A tryptophan in a surface loop is the most distinctive residue of this site on the target, a secondary thiamine-phosphate synthase enzyme from Pseudomonadota. The binder is a nanobody, numbered sequentially along its chain. All structures and binding outcomes here come from computation, not measurement.

Target sequence: MQQAQTTFQISTRSQGLYEFTHDVSTWVNETGIETGLLTLFCKHTSASLTIQENADPDVQLDLNEFFARMVPEHMEWLRHTMEGPDDMPAHIKSALTDVSLTIPVSNGHPTLGTWQGIYLFEHRAQPHRRNVIAHLMGQ

Starting nanobody: QVQLVESGGGLVQAGGSLRLSCAASGFELAGYPMYWYRQAPGKEREWVAAIDSNGGETEYADSVKGRFTISRDNAKNTVYLQMNSLKPEDTAVYYCYVGENPEYWGQGTQVTVSA

In the starting model, the binder's CDR2 lies against that tryptophan, Trp115, and its neighbor Thr114. CDR1 and framework aromatics cover the target loop around Ala55, while CDR3 reaches the target's Arg13 and the stretch from Glu19 to His22. Each candidate is built on the best design so far and compared with it.

## Candidate 1: G31D

G31D is expected to weaken the complex. The binder's Gly31, in CDR1, hydrogen-bonds through its backbone to the target's His22. With aspartate there, no reliable pose emerges. Glycine may supply a backbone shape or a close approach that a side chain disturbs, and it stays.

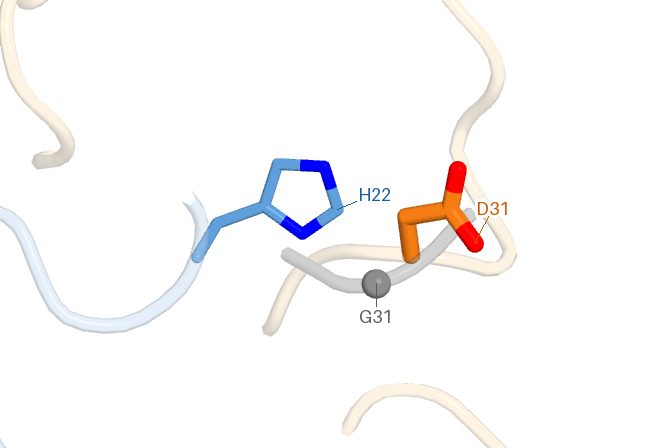
G31D beside the target's His22, with the old side chain gray, the new one orange and target residues blue. In every panel, a dashed line is a polar contact in that particular model; the description keeps to bonds found in a majority of the models.

## Candidate 2: E100D

Introduced into this binder, E100D is predicted to be roughly neutral. The binder's Glu100, in CDR3, hydrogen-bonds to the backbone of target Thr21 and His22, despite the like charge of target Glu19 nearby. The shorter aspartate keeps the His22 bond but loses Thr21, and binder Asn101 leaves target Ile10. These losses seem to cost little, but the starting design remains the best so far.

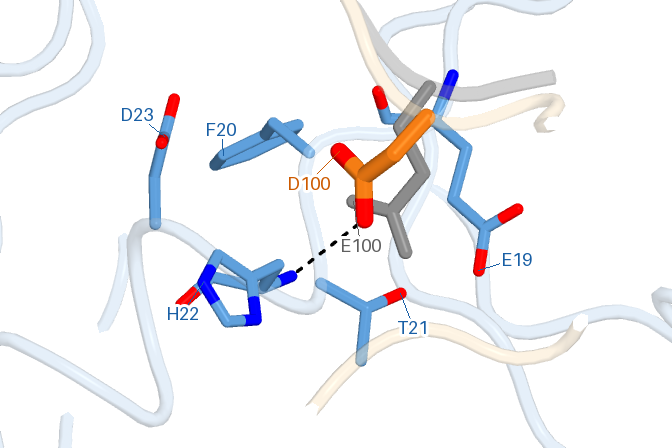
E100D beside the target stretch from Glu19 to Asp23.

## Candidate 3: G31L + G99T

G31L + G99T seems to hurt predicted binding badly. The binder's Gly31 sits by target His22, and its Gly99, in CDR3, only grazes target Glu19. Replacing both leaves no trustworthy pose. Added bulk could crowd the interface or reshape either loop, but the blame cannot be divided. Both glycines stay.

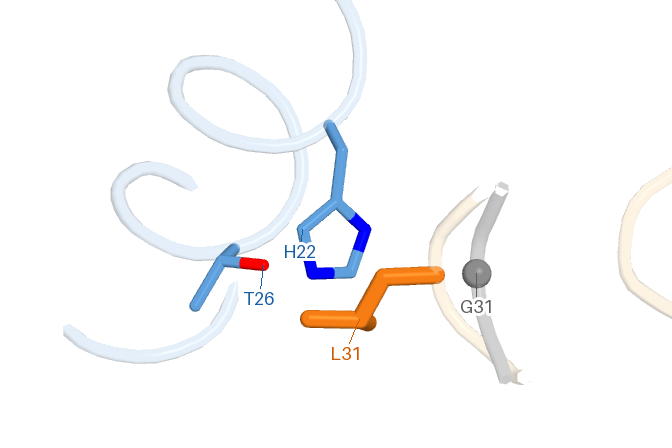
G31L, laid onto the earlier design's pose, near the target's His22 and Thr26.

## Candidate 4: D52P + E100D

In the model, D52P + E100D probably boosts affinity. Binder Pro52, in CDR2, rests on target Thr114 and Trp115 as the aspartate did. Binder Glu57 trades its packing on Thr114 for a backbone hydrogen bond to Trp115. Binder Asp100 this time holds the backbone of both target Thr21 and His22, though binder Asn101 again leaves target Ile10.

Since E100D alone was neutral, proline is the likelier source of the gain. Its compact, uncharged ring may suit the tryptophan and steady the loop. Both substitutions carry forward.

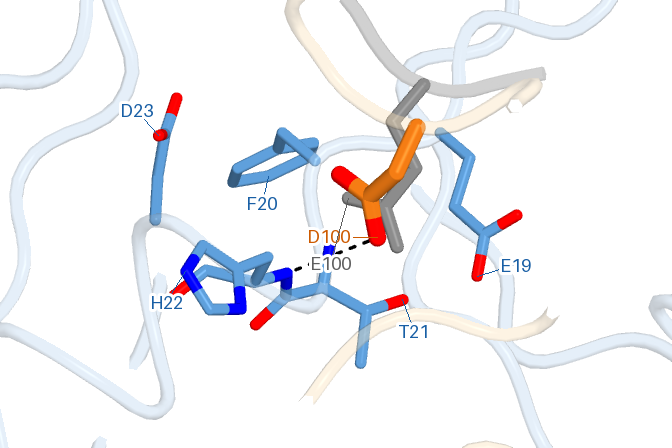
E100D in this candidate, with the target's Glu19, Phe20, Thr21, His22 and Asp23.

## Candidate 5: E103D

Taken on its own, E103D appears to disfavor binding in the prediction. The binder's Glu103, in CDR3, forms a salt bridge with target Arg13, and so does aspartate. The contacts therefore do not explain the decline. Glutamate is retained.

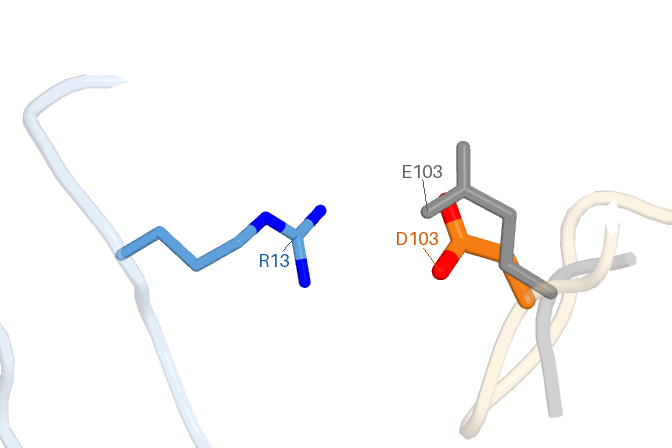
E103D opposite the target's Arg13.

## Candidate 6: L29F + N54D + P102L

L29F + N54D + P102L is expected to strengthen the complex greatly. Binder positions 29 in CDR1 and 102 in CDR3 have no lasting target contact before or after, and binder position 54 in CDR2 gives up a faint touch on target Thr114.

The new contacts lie elsewhere. Binder Glu28 hydrogen-bonds to target His22 and binder Pro33 settles on target Trp115, while binder Asp100 leaves target Phe20. This suggests an indirect effect on loop shape, which cannot be credited to any one substitution. All three join the best design so far.

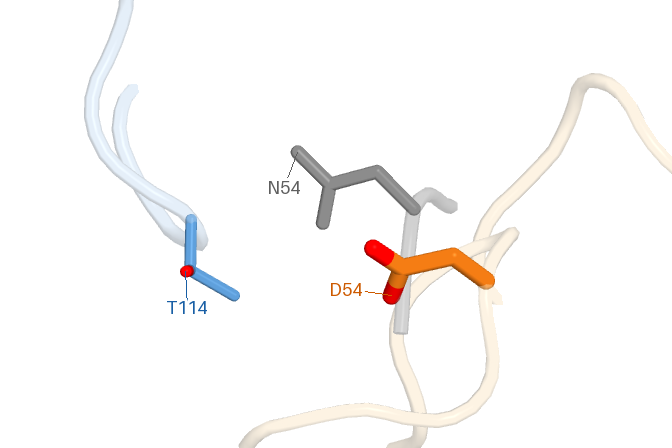
The binder's N54D near the target's Thr114.

## Candidate 7: G31L + P52I + E57D

Introduced together, G31L + P52I + E57D is a predicted setback. Binder Leu31 presses on target His22, which glycine by now only brushed, and binder Ile52 still covers target Thr114 and Trp115. However, binder Asp57 lacks the backbone hydrogen bond to Trp115, and the recently gained contacts of binder Glu28 and Pro33 disappear. New packing in one place can accompany losses in others. The set is dropped.

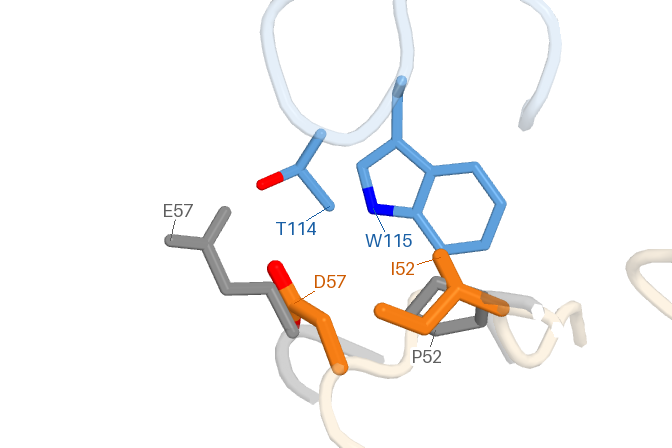
P52I and E57D beside the target's Thr114 and Trp115.

## Candidate 8: A50P

A50P seems to hurt modelled binding severely. Binder Ala50, at the start of CDR2, lies against target Ala55 and Trp115. Proline keeps those contacts, but binder Pro33 and Glu57 lose their hold on Trp115, and binder Glu59 shifts from Ala55 toward the like-charged target Glu53. Proline lacks an amide hydrogen and restricts the backbone, so it may distort the supporting strand. Alanine stays.

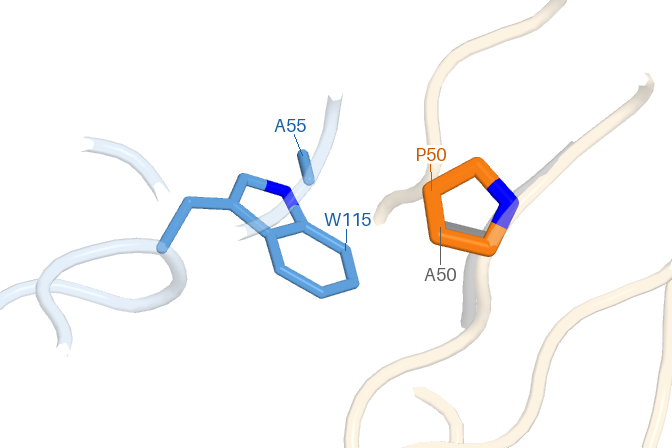
A50P against the target's Ala55 and Trp115.

## Candidate 9: D100E

According to the model, D100E probably lowers affinity. Glutamate at binder position 100 keeps the hydrogen bonds to the target backbone but no longer packs against Thr21. Binder Asn101 loses a hydrogen bond to target Asp23, and binder Tyr35 stops packing on target Asn54. The reverse swap was neutral in the starting design, so the preferred length apparently depends on the surrounding loops. Aspartate is kept.

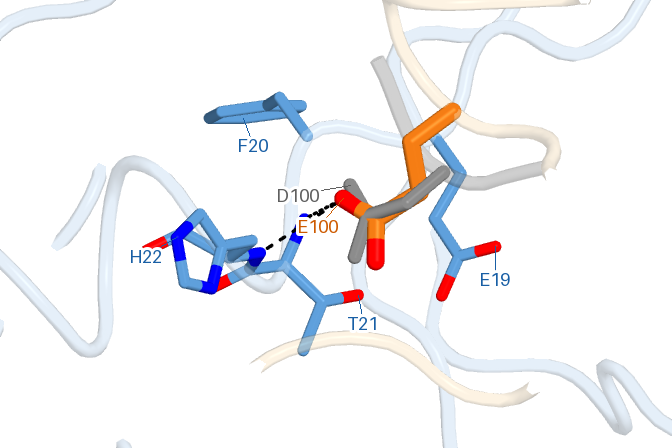
D100E beside the target's Glu19, Phe20, Thr21 and His22.

## Candidate 10: E28L + I51V + P52V

Taken as a group, E28L + I51V + P52V appears to disfavor computed binding strongly. Binder Leu28 cannot make glutamate's hydrogen bond to target His22. Binder position 51 stays marginal to target Trp115, while binder Val52 holds Trp115 but releases Thr114. The binder's Pro33, Tyr35 and Ala50 also lose packing. With damage in both CDR1 and CDR2, no single cause stands out, and none of these is kept.

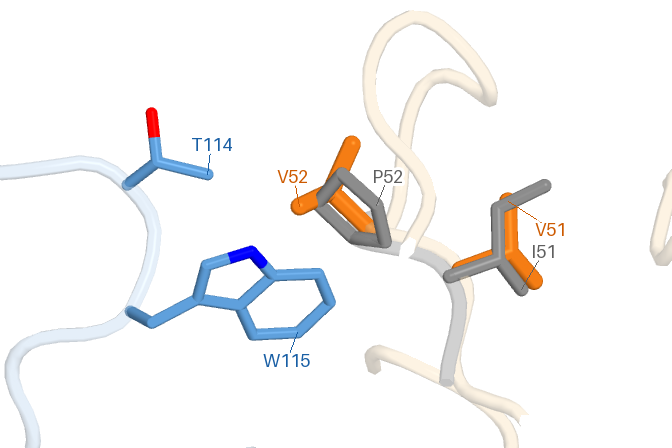
P52V and I51V near the target's Thr114 and Trp115.

## Candidate 11: Y32N + E57F + N101H

Y32N + E57F + N101H is expected to weaken the complex sharply. Beforehand, binder Tyr32 packs against and hydrogen-bonds to target His22, binder Glu57 bonds to target Trp115, and binder Asn101 bonds to target Asp23. The variant changes a polar contact in every CDR and yields no dependable pose, so the individual costs are unknown. It is set aside.

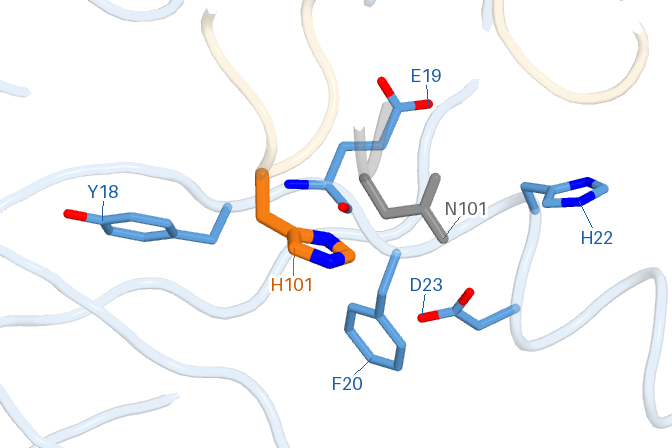
N101H near the target's Glu19, His22 and Asp23.

## Candidate 12: Y32R + A50V + N101I

In this binder, Y32R + A50V + N101I is a major predicted setback. Arginine replaces the binder's aromatic ring at target His22, valine adds bulk by target Ala55 and Trp115, and isoleucine has no polar side chain to offer target Asp23. Any of these could matter, but the model finds no convincing pose to inspect. The best design so far stands.

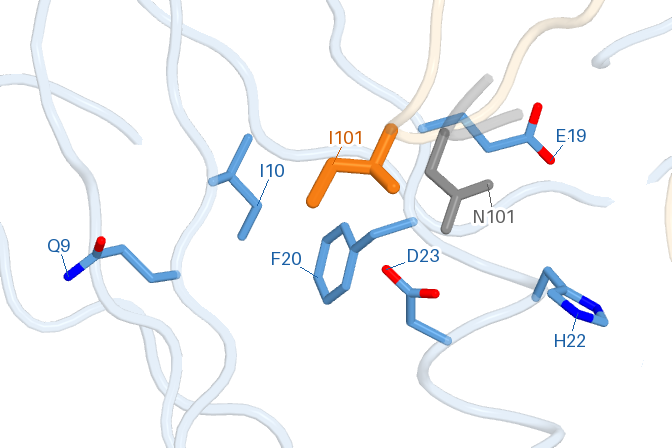
N101I near the target's Ile10, Glu19, His22 and Asp23.

## Candidate 13: E59A

E59A seems neutral for predicted binding. Binder Glu59, in CDR2, touches target Ala55 and Trp115, whereas alanine reaches only Trp115. Neither the charge nor the extra reach appears to contribute much. With nothing gained, glutamate stays.

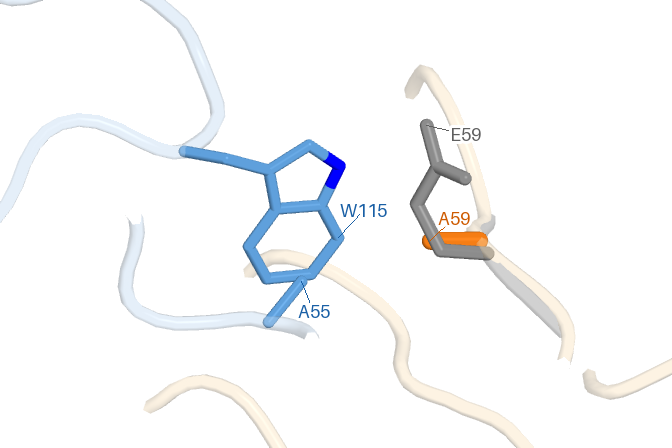
E59A beside the target's Ala55 and Trp115.

## Candidate 14: P52K

In the model, P52K probably reduces affinity. Binder Lys52 keeps the packing on target Thr114 and Trp115 and adds a hydrogen bond to the Thr114 backbone. Meanwhile, binder Pro33 and Glu57 lose their Trp115 contacts. The long, flexible chain may unsettle its neighbors by more than the new bond repays, and proline remains.

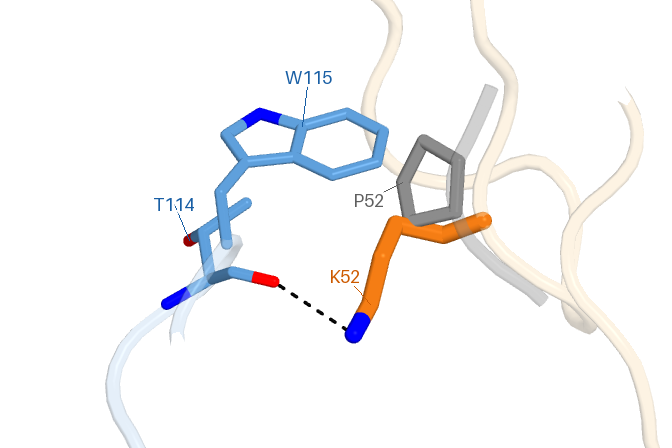
P52K against the target's Thr114 and Trp115.

## Candidate 15: P33H

Taken on its own, P33H appears to favor binding in the prediction. Binder Pro33, in CDR1, offers target Trp115 only nonpolar packing. Histidine preserves that contact and hydrogen-bonds to the backbone of target Thr114. Unlike Lys52, it gains this bond without costing its neighbors any contacts, probably because a flat ring with polar nitrogens fits the spot. His33 carries forward.

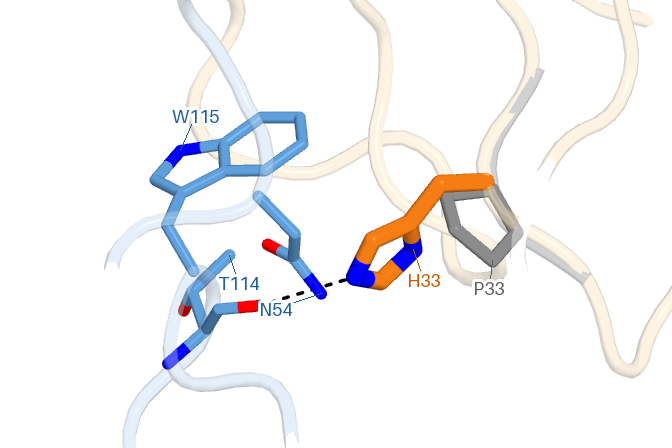
P33H with the target's Asn54, Thr114 and Trp115.

## Candidate 16: Y35D + A50V

Y35D + A50V is expected to weaken the complex substantially. Binder Tyr35 covers target Asn54 and Ala55 and hydrogen-bonds to the Asn54 backbone, while the much shorter aspartate scarcely reaches Ala55. Binder Val50 keeps alanine's contacts. Binder His33 picks up target Asn54 but loses its Thr114 bond, and binder Trp47 and Glu57 also shed contacts. Losing the tyrosine is a plausible cause, though valine may contribute. Neither substitution is kept.

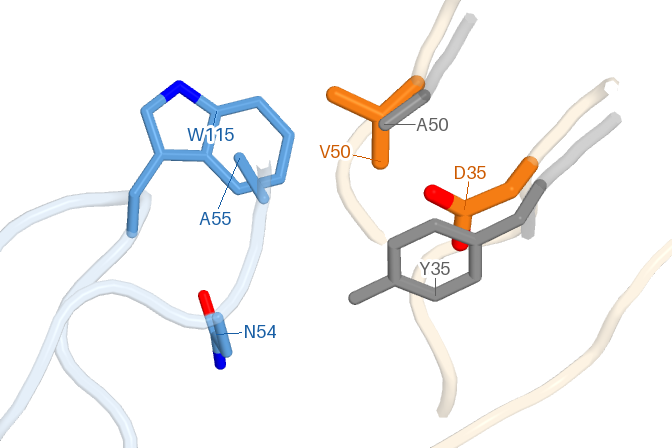
A50V and Y35D near the target's Asn54, Ala55 and Trp115.

## Candidate 17: D100R

Introduced here, D100R is a large predicted setback. Reversing the charge beside target Glu19 might look attractive, yet it leaves no credible pose. Binder Asp100, like glutamate before it, can accept hydrogen bonds from the backbone of target Thr21 and His22. Arginine is a bulky donor and presumably cannot fill that role. Aspartate stays.

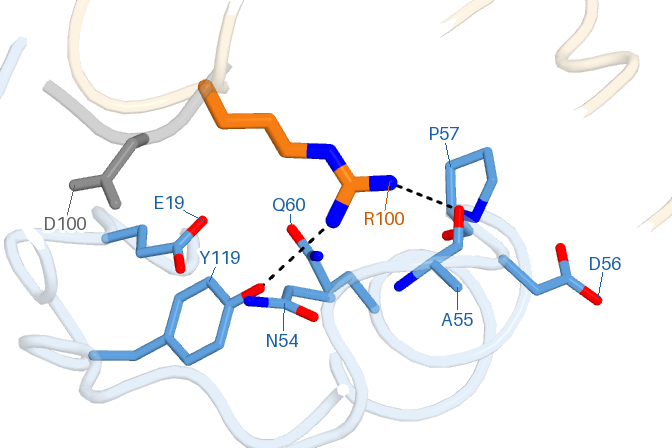
D100R with target residues including Glu19, Asn54, Asp56 and Tyr119.

## Candidate 18: P52A + E103D

P52A + E103D seems to leave modelled binding about the same. Binder Ala52 touches target Trp115 but not Thr114. Binder Glu57 exchanges its backbone bond for other hydrogen bonds to Thr114 and Trp115, and binder Asp103 keeps the salt bridge to target Arg13. Since E103D alone was unfavorable earlier, the rearrangement around alanine may compensate, though the background has also changed. The pair is not adopted.

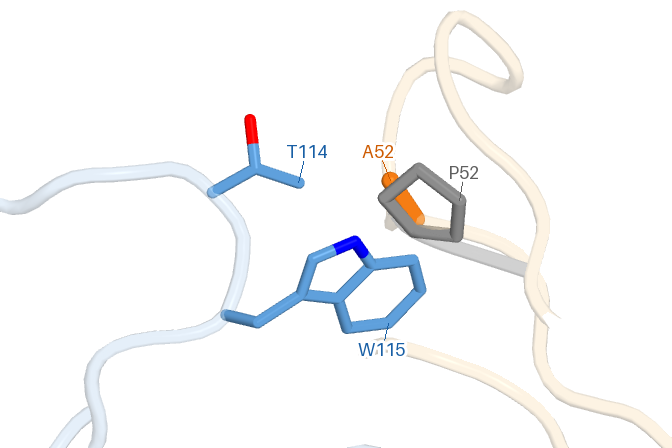
P52A beside the target's Thr114 and Trp115.

## What the target wants

The best design overall is candidate 15, carrying L29F + P33H + D52P + N54D + E100D + P102L. Its interface is modelled with confidence, and it is predicted to bind far better than the start.

Final nanobody: QVQLVESGGGLVQAGGSLRLSCAASGFEFAGYHMYWYRQAPGKEREWVAAIPSDGGETEYADSVKGRFTISRDNAKNTVYLQMNSLKPEDTAVYYCYVGDNLEYWGQGTQVTVSA

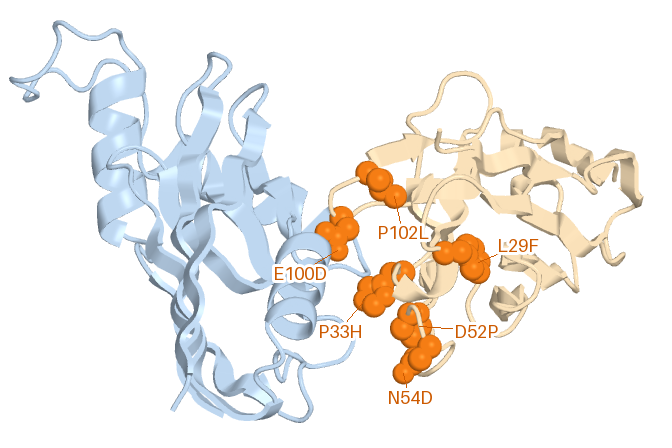
The final complex, with the target pale blue, the binder pale orange and side chains that differ from the start as orange spheres.

Around target Trp115 and Thr114, the predictions favor a histidine at binder position 33 that both packs and hydrogen-bonds, supported by compact residues: Ala50 and Pro52, with alanine possibly tolerated at 52. Binder Glu57 adds hydrogen bonding, while Glu59 can be trimmed. The target loop from Asn54 to Pro57 is covered by the binder's aromatic Tyr35, Tyr37 and Trp47, although the last two were never varied.

Near target His22, the predictions favor an acid at binder position 100 for the target backbone, preferably aspartate in the final setting. The binder's Glu28, Tyr32 and Asn101 supply polar contacts to His22 and Asp23, though they were changed only in groups. Binder Glu103 pairs with target Arg13. Away from direct contact, binder Phe29, Asp54 and Leu102 are favored as a set.

In the binder, the predictions argue against replacing Gly31 or placing proline at 50, lysine at 52 or arginine at 100. Branched side chains at 50 or 52 and aspartate at 35 are also suspect, having appeared only in combinations predicted to bind more weakly.